A phenylalanine on a helix of Cmr5, the CRISPR type III-B/RAMP module-associated protein from Eubacteriales, lies at the heart of this target site, with charged side chains on either side.

The target's sequence: MNKRVVDSWLSIAYNAIEKCGISEMKDGVNCIQRTYRSQISNFGAAVTMGSIKSAVAFFSQQGKAVADRPKLLQAMYFIISNGEILTPDEIFKWLCSQDQSEVREKFINASVALKLAMNFYKLLPEKNSDNAQKGDGESE

The starting minibinder, 66 residues long: GPSPKVQRLIAALEAYKSGEETERIIEEAIKETKDPRVLRLLVQIYFAAAKGNLELIEAKIRMLEQ

Predicted structure:
Amino acid sequence: MNKRVVDSWLSIAYNAIEKCGISEMKDGVNCIQRTYRSQISNFGAAVTMGSIKSAVAFFSQQGKAVADRPKLLQAMYFIISNGEILTPDEIFKWLCSQDQSEVREKFINASVALKLAMNFYKLLPEKNSDNAQKGDGESE
Amino acid sequence: GPSPKVQRLIAALEAYKSGEETERIIEEAIKETKDPRVLRLLVQIYFAAAKGNLELIEAKIRMLEQ
């Protein structure tokens, strides 16, 4: 992680959150679904424990249950590209042509910038039960 | 139908199903693919190959052959 790069990317990270549809306005307040923040942390862990290609490929796939992983991938690419929007599959194609060491660092820096930018948003849901999702999981 | 390079990829994937060489072959096809439907399938195959999920690889290969 390069702190100078992360700091310089913070303003574009706010734009990425808006342009990629990660934030929503609710009662005059900019909000983010709480799972987006946990999913960005999962991306960082996936890159650390595996390859950038496997992490990006996983995040290019739309899951059923949680924050939209493809939107997070698009936001990180938006930051890296200084404002371009590509589909998740196009991002993976672009990734395959990049120097893997350099692009891995770019994605790590972008993920950190994105996570820092999310700190300025109200997290949803505000439900007071931390077990609400576990109750839904009883149908396993 | 799929281009000659994609056809060679399908044959290689059916022979290997997983491994570093299979991933490299998939990557080369991804770099050259212009069709968004084929690109999506190839990315899904890459992920399946990285996890060693033979059933998913075969399912996606059948979709490519269509």
């Amino acid at each position: 992680m390069n702190k100078r790069v992360v700091d310089s990317w913070l303003s574009i990270a706010y734009n990425a959150i808006e342009k990629c549809g990660i934030s929503e306005m609710k009662d005059g307040v900019n909000c983010i679904q709480r799972t987006y923040r946990s999913q960005i942390s999962n991306f960082g862990a996936a890159v650390t424990m595996g390859s950038i290609k496997s992490a990006v490929a996983f995040f290019s796939q739309q899951g059923k249950a949680v924050a939209d992983r493809p939107k997070l991938l698009q936001a990180m690419y938006f930051i890296i590209s200084n404002g371009e929007i590509l589909t998740p599959d196009e991002i993976f194609k672009w990734l395959c042509s990049q120097d893997q060491s350099e692009v891995r660092e770019k994605f790590i820096n972008a993920s950190v910038a994105l996570k820092l930018a999310m700190n300025f948003y109200k997290l949803l849901p505000e439900k007071n039960s931390d077990n609400a999702q576990k109750g839904d999981g009883e149908s396993e | 139908g799929p281009s000659p390079k994609v056809q060679r990829l399908i044959a290689a994937l059916e022979a290997y199903k997983s491994g570093e060489e299979t991933e490299r072959i998939i990557e080369e096809a991804i770099k050259e693919t212009k069709d968004p439907r084929v690109l999506r399938l190839l990315v899904q195959i890459y992920f399946a190959a990285a996890k060693g999920n033979l059933e998913l690889i075969e399912a996606k290969i059948r979709m490519l052959e269509q």

Every verdict on binding here comes from a prediction, and the structures too are computed rather than measured. Each mutant is made from, and compared with, the best design so far, called the incumbent.

What does F47A do on binder helix 3, where the phenylalanine rests against target A57, F58 and Q61?

The mutant comes out far ahead in the prediction and becomes the incumbent. A47 keeps touching A57 and Q61 but no longer reaches F58. The ring is probably too bulky to let the helices settle together.

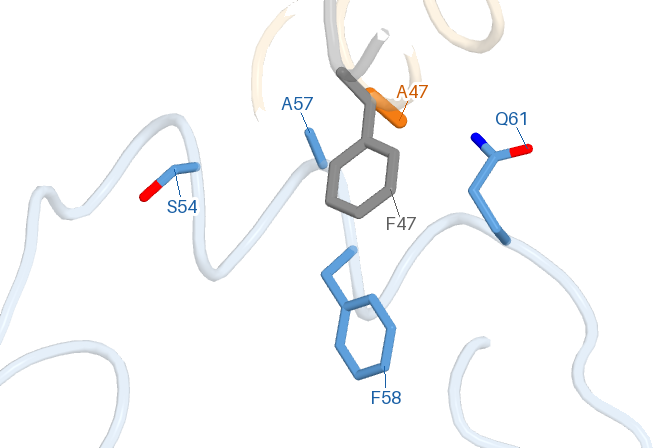
F47A beside target S54, A57, F58 and Q61, with the old side chain gray, the new one orange and target residues blue. Here and below, any dashes link polar atoms that lie close in one sampled model; only those that persist from model to model count as bonds in the text.

Binder Y46 lies against target K53, A57 and F92, while A50, a turn along helix 3, grazes target S54. How does Y46A with A50S fare?

It underperforms badly in silico, with no reliable binding pose. Losing the tyrosine's broad contact is the likely cause, though the pair cannot separate the swaps.

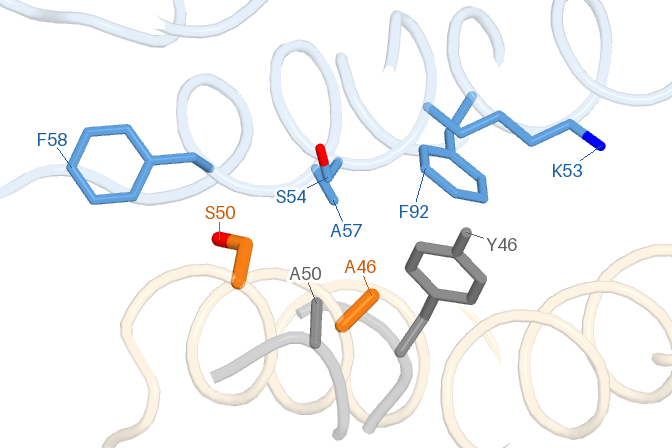
Y46A and A50S with target K53, S54, A57, F58 and F92.

What about I30A, which shortens a helix 2 side chain nestled against target F92 and K93?

The prediction puts it far behind and cannot place the binder with confidence. In this design, the isoleucine seems to supply needed nonpolar contact.

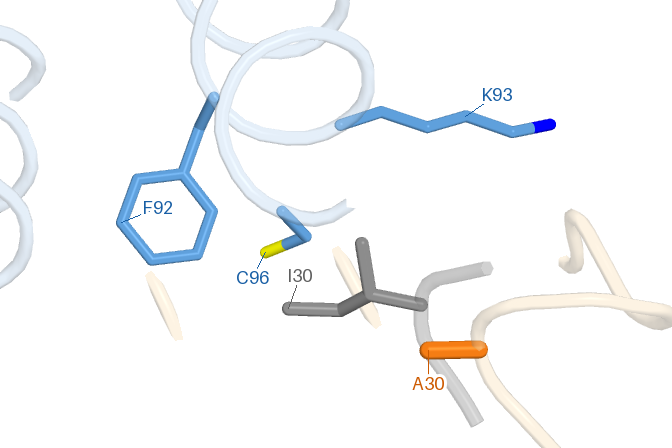
I30A, overlaid on the incumbent's pose, near target F92, K93 and C96.

Q44 on binder helix 3 only brushes target Q61. What follows from Q44F?

This mutant trails by a wide margin in silico and has no dependable pose. So light a contact explains little, although a rigid ring may crowd the interface's edge.

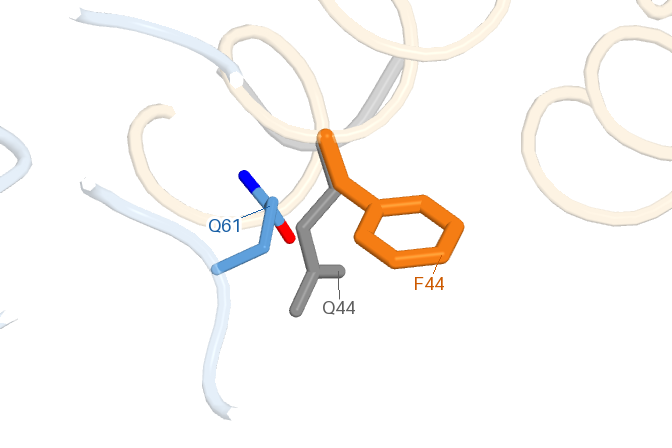
Q44F next to target Q61.

How does I26V play out, at a helix 2 position with no consistent target contact?

It outperforms the incumbent in silico and is carried forward with F47A. V26 makes no regular contact either, so the interface offers no explanation.

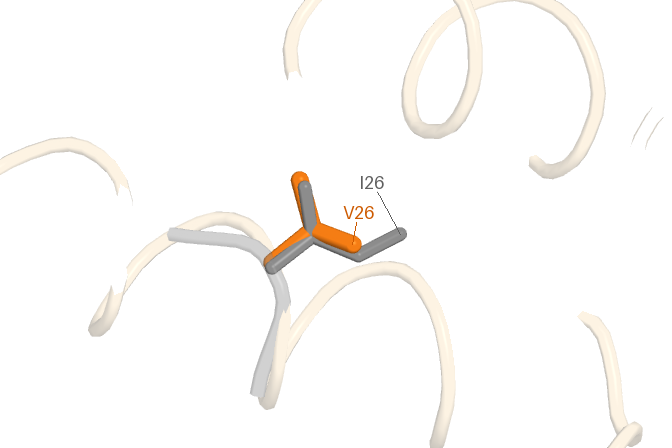
I26V, with no target residue near enough to draw.

With V26 in place, what does I30A do, given that the isoleucine still meets target F92 and K93?

Again it comes out far behind in the prediction, its placement uncertain. The nearby valine apparently does not make up for the lost bulk.

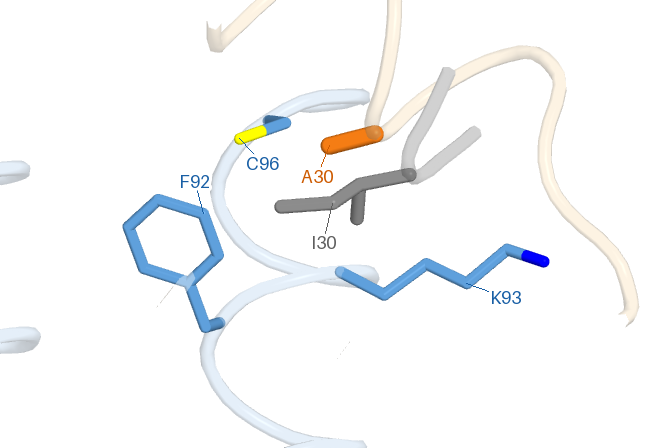
I30A with target F92, K93 and C96.

On binder helix 3, Y46 touches target K53, A57 and F92, and K51 leans on target F58. What comes of Y46H with K51L?

The pair underperforms in silico. H46 retains K53 and F92 but loses A57, and L51 lets go of F58. Binder V43 now reaches A57, and binder I30 gains a contact with target C96 as K31 loses one. The smaller ring, the lost F58 contact or both could be responsible.

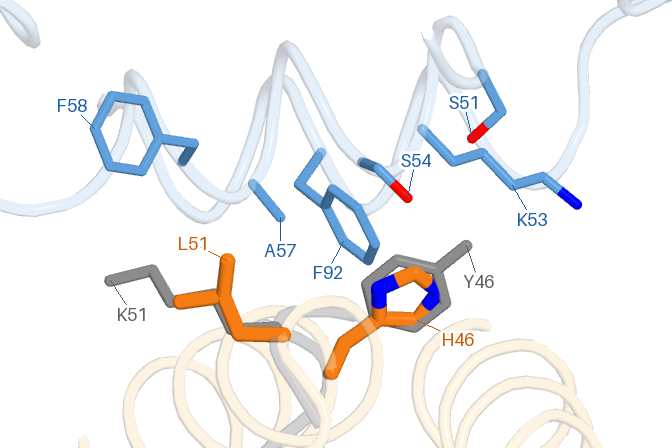
Y46H and K51L among target S51, K53, S54, A57, F58 and F92.

What if Y46V replaces that same tyrosine while L39R changes a helix 3 leucine lying along target D89 and K93?

The mutant lands far behind in the prediction, and no trustworthy complex emerges. Valine probably cannot span the tyrosine's patch, and arginine may be repelled by K93, but neither swap is tested alone.

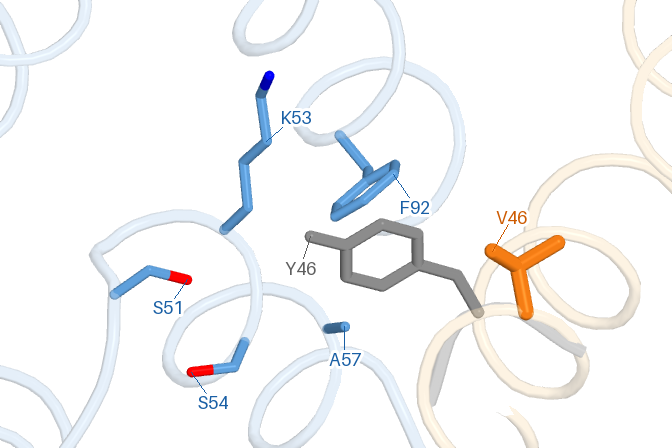
Y46V, overlaid on the incumbent's pose, with target S51, K53, S54, A57 and F92.

How does I30A, at the contact with target F92 and K93, combine with A47P, where the binder meets target A57 and Q61?

Together they underperform heavily in silico, leaving the pose in doubt. Proline may distort helix 3, but I30A alone already causes a large drop in this background.

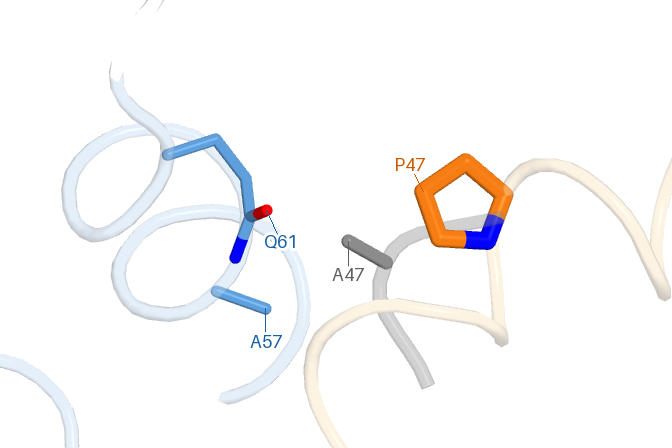
A47P, overlaid on the incumbent's pose, beside target A57 and Q61.

What happens when L39N puts an amide in place of the leucine against target D89 and K93?

It comes out behind in the prediction. N39 merely skims both residues. Binder V43 gains target A57 and Y46 gains target S54, while binder E27 loses target C96. Leucine probably covers the carbon portions of D89 and K93 better than polar asparagine can.

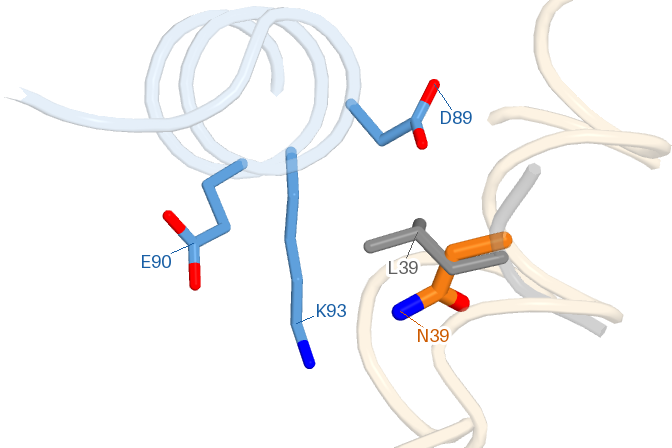
L39N with target D89, E90 and K93.

E14 on binder helix 1 has no regular target partner, whereas I30 touches target F92 and K93. How does E14R with I30A do?

This pair outperforms the incumbent in silico, and both swaps join F47A and I26V. A30 touches only F92. Along binder helix 3, V43 gains target A57, Y46 trades A57 for S54, and A47 trades Q61 for F58. Since I30A alone falls far behind in the same background, E14R makes the difference, though no direct contact shows why. The charge reversal might alter the binder's own structure or its long-range attraction to the target.

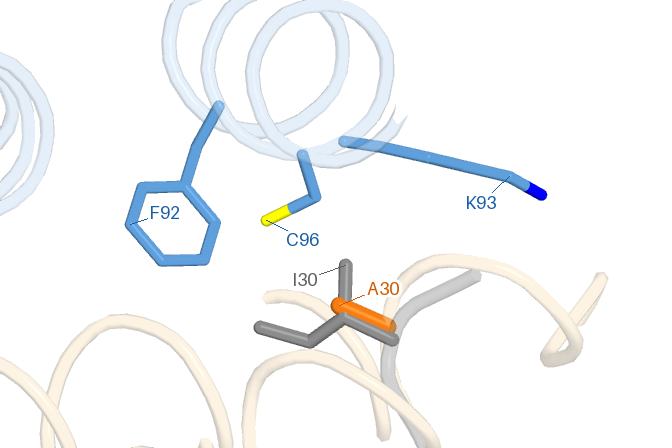
I30A facing target F92, K93 and C96.

R40 on binder helix 3 forms a salt bridge with target D89. What is the effect of R40D?

The mutant drops far behind in the prediction and lacks a convincing pose. Aspartate presumably turns the attraction to D89 into repulsion.

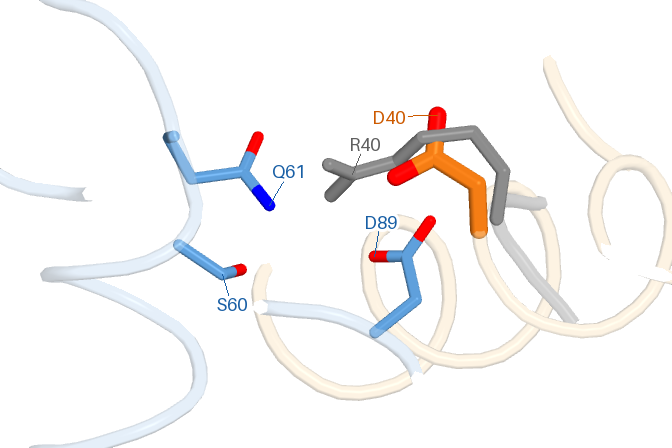
R40D, overlaid on the incumbent's pose, with target S60, Q61 and D89.

And V43L, which adds a carbon to the helix 3 valine seated among target A57, D89 and F92?

It underperforms by a large margin in silico. L43 keeps those partners and adds target S60, while binder Y46 loses target S54. The longer side chain may wedge the helices apart, so an added contact need not mean a better fit.

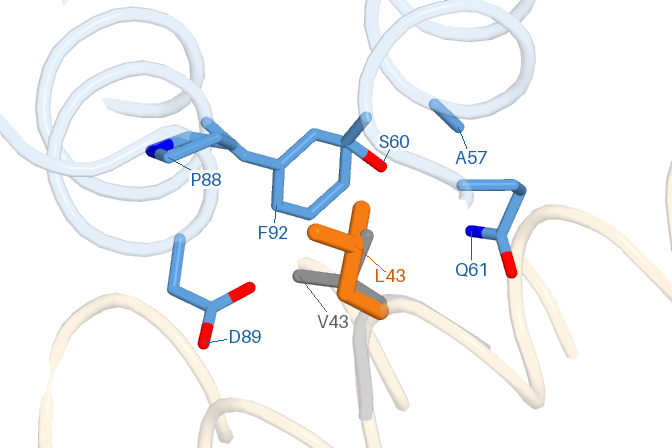
V43L among target A57, S60, Q61, P88, D89 and F92.

What if that valine changes through V43R while Y46A removes the ring touching target K53, S54 and F92?

The prediction leaves this mutant far behind, with no settled binding mode. Crowding at position 43 and a gap at 46 are both plausible causes.

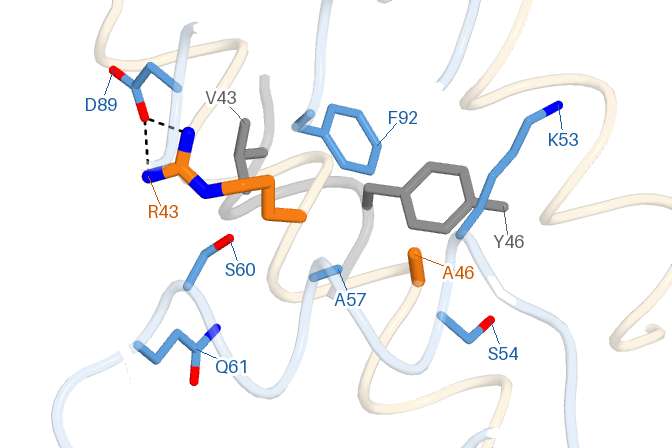
V43R and Y46A with target K53, S54, A57, S60, Q61, D89 and F92.

Binder A30 rests on target F92. Where does A30T lead?

The two designs run about level in silico, so the incumbent keeps its alanine. T30 also touches F92, and binder A47 regains target Q61. There seems to be room for threonine but little to gain from it.

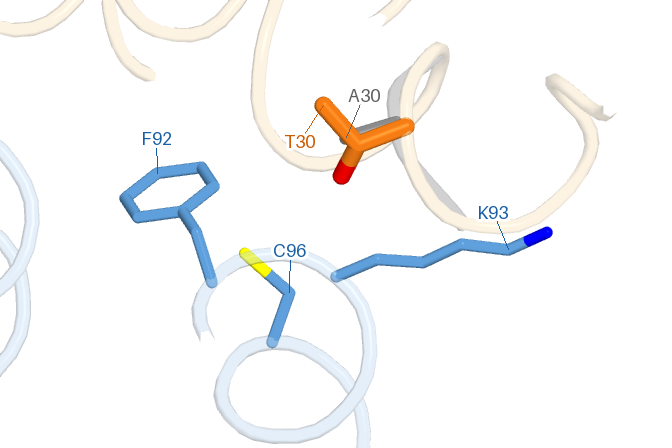
A30T near target F92, K93 and C96.

E27 on binder helix 2 makes a salt bridge to target K53 and touches C96, while the backbone of loop residue T33 hydrogen-bonds to target K93. What do E27Y and T33I do together?

They come out far behind in the prediction, and the binder's position becomes unreliable. Tyrosine cannot keep the salt bridge, and isoleucine might reshape the loop, so either could be at fault.

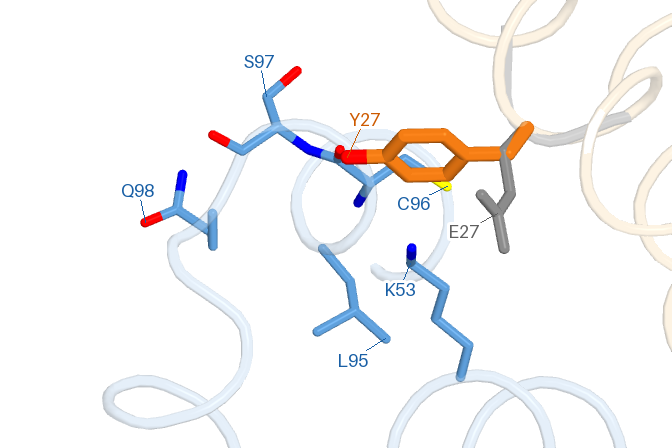
E27Y, overlaid on the incumbent's pose, with target K53, L95, C96, S97 and Q98.

How does Q44V fare, at the helix 3 glutamine that grazes target Q61?

It roughly ties in the prediction, and the incumbent stays. V44 touches Q61 just as lightly. Set beside Q44F, this suggests that the amide is dispensable but a large ring is unwelcome.

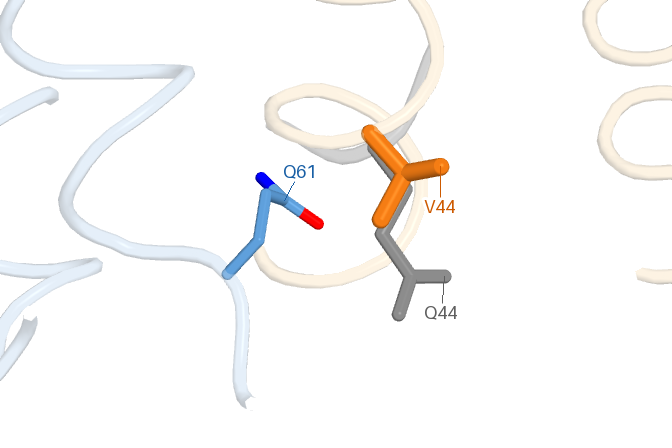
Q44V next to target Q61.

The best design overall carries E14R, I26V, I30A and F47A. It far outperforms the start in silico, and its interface is modelled with confidence.

Its sequence: GPSPKVQRLIAALRAYKSGEETERIVEEAAKETKDPRVLRLLVQIYAAAAKGNLELIEAKIRMLEQ

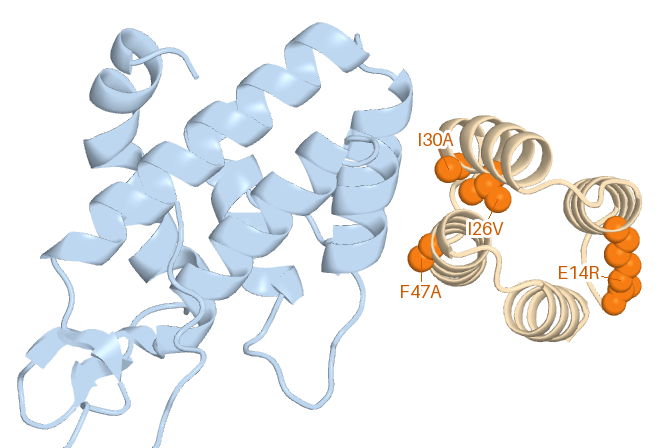
The whole final complex, with the target pale blue, the binder pale orange and side chains that differ from the start as orange spheres.

What, then, does this target want from a binder?

The predictions favor helices 2 and 3 closing around target F92, with a compact valine at binder position 43 and a tyrosine at 46. Even leucine at 43 is costly, and every mutant lacking Y46 falls behind, though each also carries another swap. Facing target A57 and F58, position 47 does far better as alanine than as phenylalanine, with binder A50 and K51 also covering F58. Leucine is preferred to asparagine at 39.

Around this core, the models favor complementary charges, with binder E27 against target K53 and binder R40 against target D89, and they retain the backbone hydrogen bond from binder T33 to target K93. At binder position 30, alanine or threonine serves alongside R14, but without that arginine, isoleucine does far better than alanine. Valine is favored at 26, away from the interface. The predictions argue against added bulk at 43, large rings at 44 or 47, and a negative charge facing target D89.